# A nanobody interface on a helix-turn-helix DNA binding domain protein

A leucine in a loop of the target, a helix-turn-helix DNA binding domain protein, lay at the centre of the modelled site, surrounded by nonpolar side chains of a nanobody (VHH) binder. All structures and binding effects described here were predicted by computation, not measured.

Target sequence: MSAPVALEDLGWKDDAVEKIISLSHAQLIFSADDLAREMRKPPHPNMVGAAFTAARAAGHIRPIGYQTSTTKSRNGGVIRSWTRCTKKAGTS

Starting binder sequence: QLQLVESGGGLVQAGGSLRLSCTASGSISVGGWFRQGPGKEREFVAVILVGDGPAYYVDSVKGRFTISRDNAKNTLYLQMNSLKSEDTAVYYCAANGASSGSQIYWGKGTRVTVSS

Residues are numbered sequentially along each chain, not by an antibody scheme. The central leucine, target L28, lay between a helix ending in H25 and A26 and its loop neighbour I29. Strand residues including I64 to Q67 and R84 extended the site. Each variant was compared with the template, the best design up to that point, and its edits were discarded unless stated otherwise.

## CDR3 and the target's helix and strands

The edit I104T, in the binder's third variable loop (CDR3), gave a variant predicted to bind far worse. I104 had rested against target H25, A26, Q27 and L28, whereas the variant could not be placed reliably on the target. Threonine is smaller and more polar, and probably covered this patch poorly.

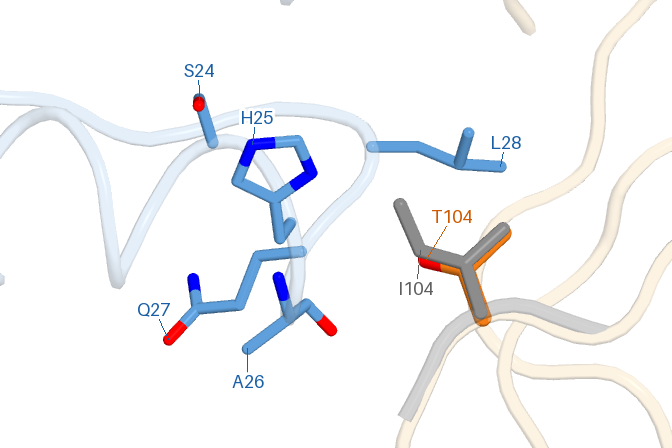
Binder edit I104T beside target S24 to L28, with the old side chain in gray, the new one in orange and target residues in blue. In every panel, a dashed line is a polar contact in that particular model; a bond that most other predictions lack is treated as absent in the text.

Combining Y56I, just after CDR2, with Q103F in CDR3 also made predicted binding far worse. Binder Y56 had lain against target I29, I64 and G65 and hydrogen-bonded to the Y66 backbone, while binder Q103 had shared a backbone-to-backbone hydrogen bond with target A26. No dependable complex emerged. Isoleucine lacks tyrosine's ring and hydroxyl, but the effects of the two edits could not be separated.

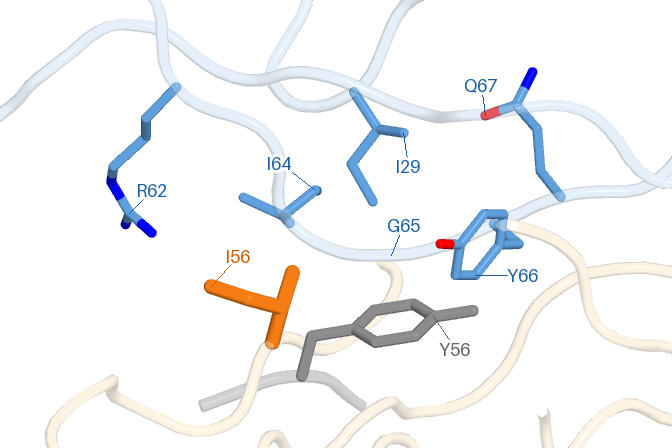
Binder edit Y56I with target I29, R62 and I64 to Q67.

The Q103Y variant was predicted to bind worse, and its position on the target was uncertain. Tyrosine could in principle make the same backbone bond to target A26, so the contacts did not explain the loss.

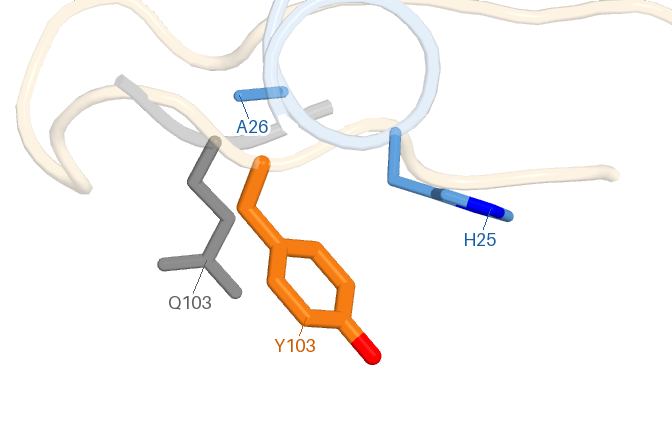
Binder edit Q103Y near target H25 and A26.

## Loop positions at the rim

With G101P in CDR3, the binder was predicted to bind better, and this variant became the template. G101 had made no consistent contact, and P101 only grazed target A26 and Q27. Proline restricts the backbone far more than glycine does, so it may have steadied the loop carrying binder N96, Q103 and I104.

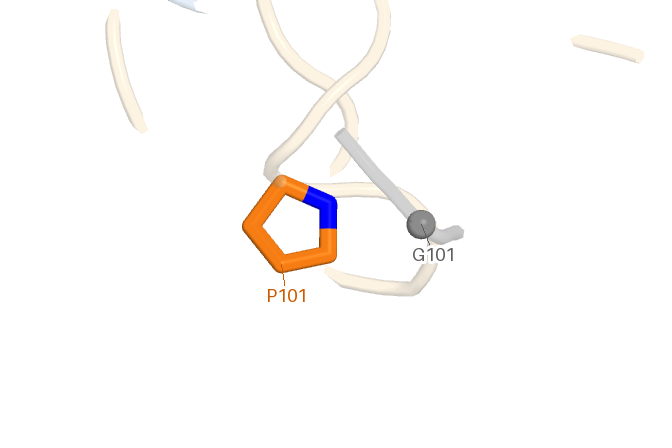
Binder edit G101P, with no target residue near enough to be drawn.

D52N, in CDR2, left predicted binding about the same and was not kept. Neither side chain engaged the target consistently, which suggested that the negative charge here mattered little.

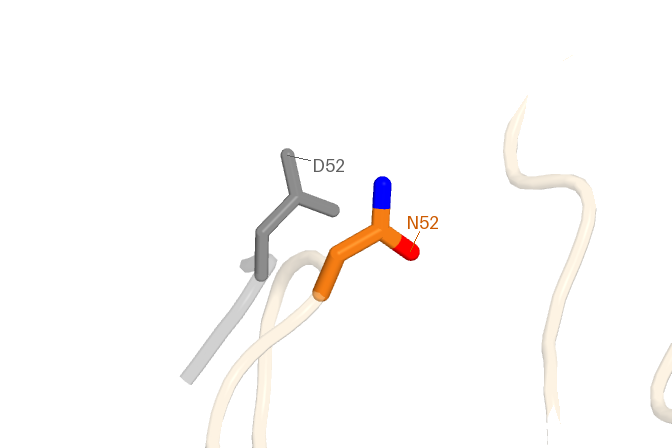
Binder edit D52N, with no target residue near enough to be drawn.

## The surface around target I29

A variant carrying V30T in CDR1 and S102T in CDR3 was predicted to bind worse. Binder V30 had touched both target L28 and I29, but T30 held only L28. Binder position 102 stayed marginal, brushing A26 but no longer Q27, and binder W106 lost its contact with target R84. Reduced nonpolar packing was a plausible cause, although this pair alone could not assign it to either edit.

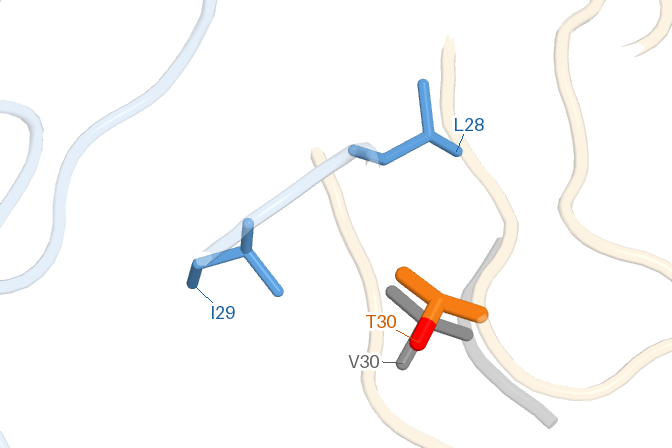
Binder edit V30T beside target L28 and I29.

Y56N together with S102N likewise gave worse predicted binding. Binder N56 only skimmed target I64 and G65, without the tyrosine's packing against I29 or its hydrogen bond to Y66. N102 remained as peripheral as serine had been, and binder F34 and W106 both lost contact with target R84. Asparagine was probably too short to replace the ring at position 56, though that edit was not tested alone.

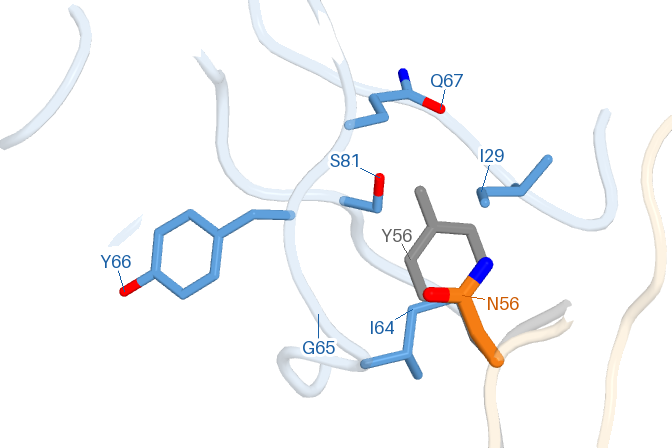
Binder edit Y56N with target I29, I64 to Q67 and S81.

The pair Y56S and N96F, the latter in CDR3, was predicted to bind far worse and yielded no trustworthy complex. In the template, binder N96 had hydrogen-bonded to the backbone of target A26 and L28. A phenylalanine side chain cannot form such bonds, and serine offers little of the surface that Y56 laid against the strand, so either edit could have contributed.

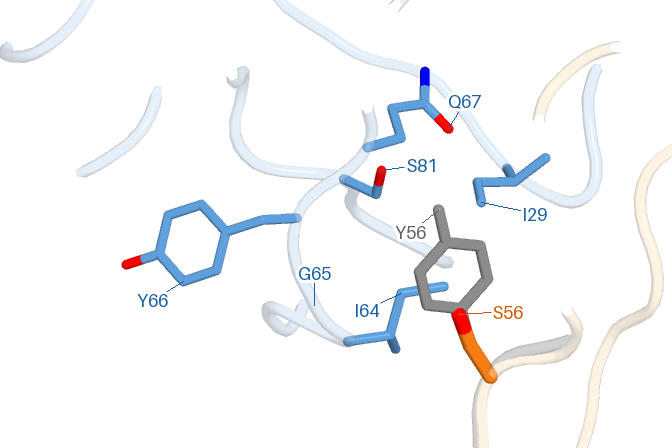
Binder edit Y56S, overlaid on the template pose, with target I29, I64 to Q67 and S81.

On its own, V30T was predicted to bind worse than the template. T30 again kept target L28 and lost I29, and binder F34 lost its contact with L28. Threonine has nearly the shape of valine but replaces a methyl with a hydroxyl, which in this template apparently loosened the packing around these nonpolar residues.

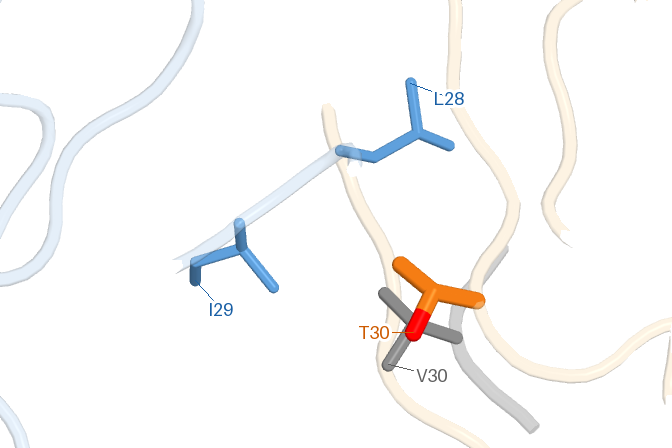
The single binder edit V30T with target L28 and I29.

## The pocket around target L28

When V47F, just before CDR2, was joined by A94I at the base of CDR3, predicted binding became far worse. V47 had lightly touched target L28, I29 and I64, and A94 had sat directly against L28. The variant found no well-defined placement. Both edits added bulk near L28, suggesting crowding.

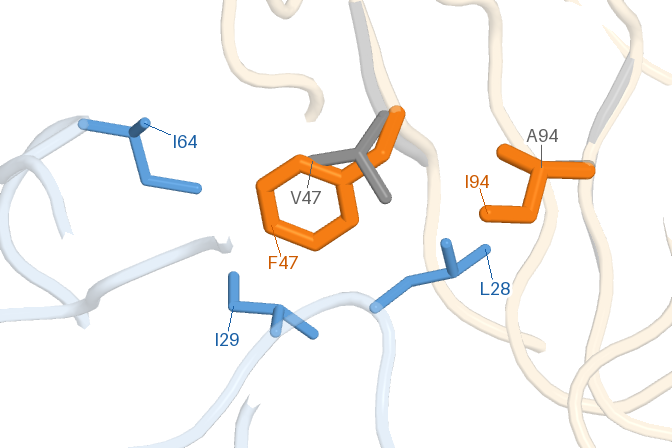
Binder edits V47F and A94I, overlaid on the template pose, with target L28, I29 and I64.

The CDR3 variant with A95W and I104Y was also predicted to bind far worse. A95 had just reached target L28, and I104 had covered H25 through L28. With large aromatic rings at both positions, the complex could not be modelled reliably, perhaps because the loop no longer fitted against the target.

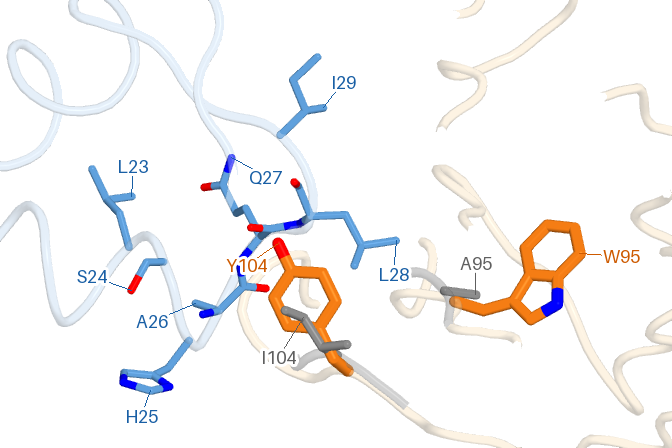
Binder edits I104Y and A95W, overlaid on the template pose, with target L23 to I29.

A94S led to worse predicted binding. Serine still lay against target L28, as alanine had, so no lost contact accounted for the result. One possible explanation was the cost of burying a hydroxyl beside a leucine.

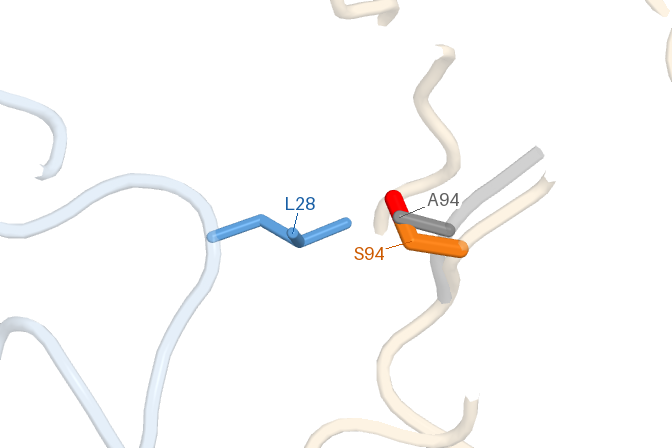
Binder edit A94S next to target L28.

For V30F with A95M, the prediction was far worse binding. V30 had fitted against target L28 and I29, with A95 at the fringe of L28, but the variant had no credible bound arrangement. Both replacements were nonpolar, so size or shape was a likelier problem than polarity.

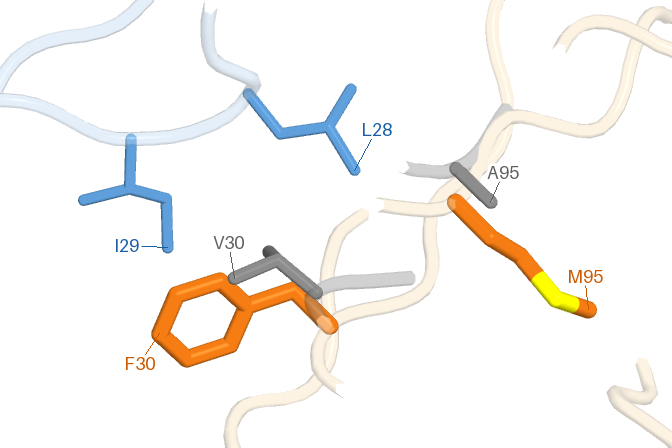
Binder edits V30F and A95M with target L28 and I29.

A94I alone was predicted to bind far worse. Where alanine had met target L28, the branched isoleucine left no reliable pose, so this edit did not need V47F to disrupt the modelled complex. Together with A94S, the result suggested that position 94 needed to be both small and nonpolar.

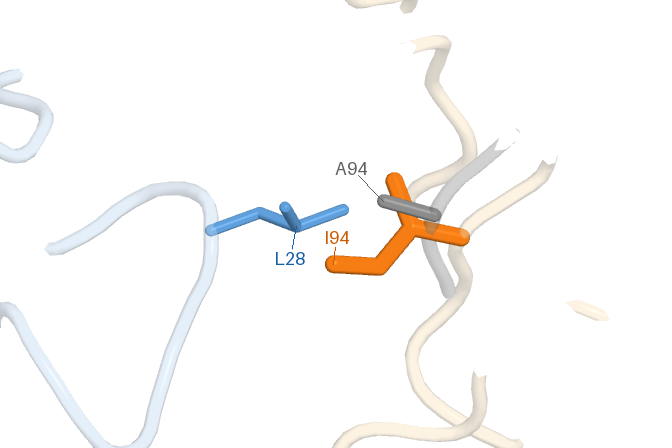
Binder edit A94I next to target L28.

The variant combining L49Y in CDR2 with N96I was predicted to bind far worse, with its placement unresolved. L49 had leaned on target I29, and N96 had bonded to the backbone of A26 and L28. Like N96F, N96I removed a polar side chain suited to backbone groups, but neither was tested singly, and L49Y may have shared responsibility.

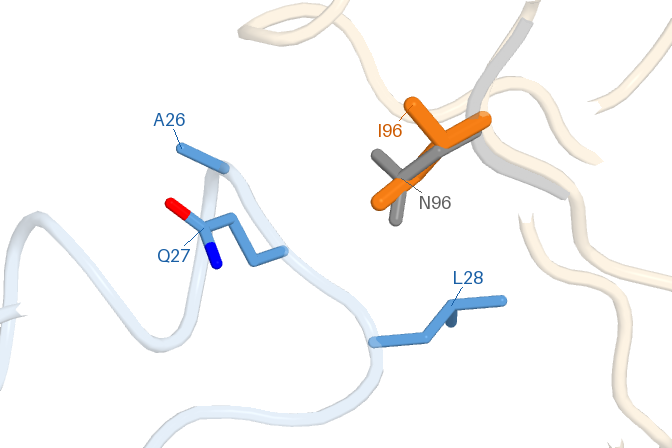
Binder edit N96I, overlaid on the template pose, with target A26, Q27 and L28.

By itself, I104Y made predicted binding far worse. The isoleucine's contacts with target H25 through L28 gave way to an uncertain complex, even without A95W. Since the smaller threonine had fared similarly, the position appeared to suit a medium-sized, wholly nonpolar side chain.

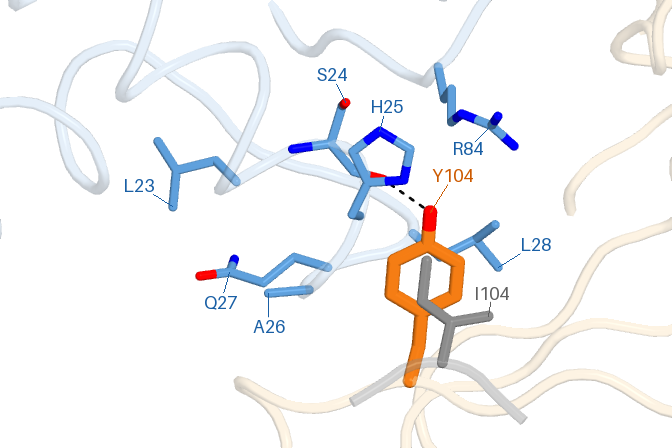
Binder edit I104Y with target L23 to I29 and R84.

## CDR1 and CDR2 beside target I29

The variant with V30T and L49R was predicted to bind better and became the template. R49 kept the leucine's contact with target I29 and added a hydrogen bond to Q67, consistent with arginine's nonpolar stem and long reach to a polar tip. T30 now touched both L28 and I29, as valine had. Relative to the previous template, binder F44 gained packing against target R62, binder V47 settled against I29, and binder Y56 gained a hydrogen bond to target S81.

Because V30T alone had been unfavorable in the same template, the gain most likely came from L49R. That edit was never tested with V30, so it remained unknown whether threonine helped alongside arginine or was merely tolerated.

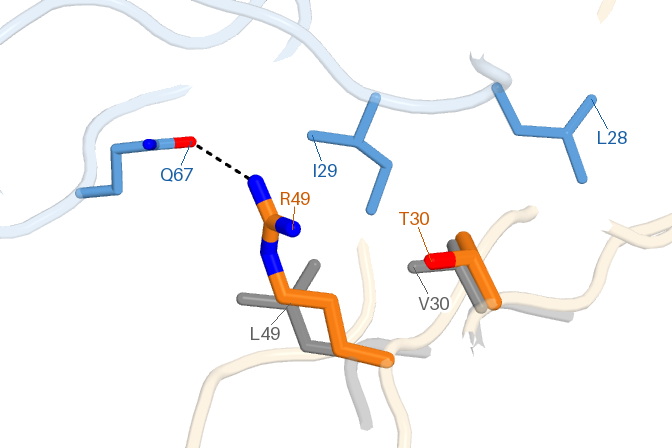
Binder edits V30T and L49R with target L28, I29 and Q67.

## The complete interface

The best design overall carried V30T, L49R and G101P. It was predicted to bind far better than the starting nanobody, and its interface was modelled with confidence.

Final binder sequence: QLQLVESGGGLVQAGGSLRLSCTASGSISTGGWFRQGPGKEREFVAVIRVGDGPAYYVDSVKGRFTISRDNAKNTLYLQMNSLKSEDTAVYYCAANGASSPSQIYWGKGTRVTVSS

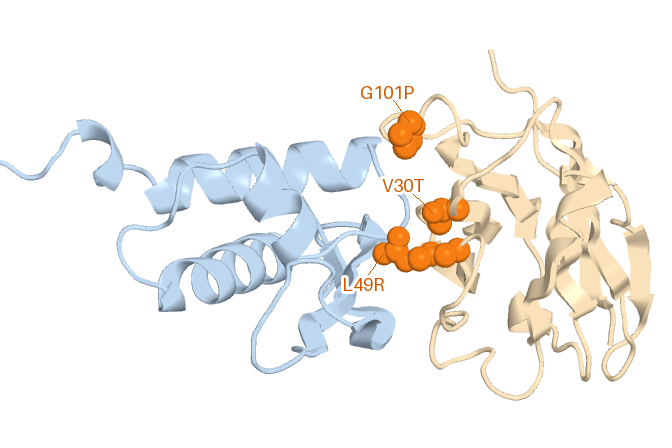
The whole final complex, with the target in pale blue, the binder in pale orange and side chains that differ from the start as orange spheres.

The predictions favored a close nonpolar fit around target L28, with a small alanine at binder position 94 and a medium-sized aliphatic residue at 104, accompanied by F34. Binder N96 and the backbone of Q103 supplied hydrogen bonds to the nearby target backbone. On the strands, the favored design kept tyrosine at 56, with a ring to cover target I29, I64 and G65 and hydrogen bonds to Y66 and S81, although positions 56 and 96 were edited only in pairs. Binder F34 and W106 against target R84, F44 against R62, I64 and T83, and E41 against T86 and K88 completed the interface but were never varied.

The predictions also favored proline at binder position 101 and, at 49, an arginine able to lie along target I29 while reaching Q67. They disfavored added bulk around L28, serine at 94, threonine or tyrosine at 104, tyrosine at 103, and threonine at 30 without R49. In these models, the target was best served by preserving the snug pocket around its central leucine and adding loop rigidity and polar reach at the edges.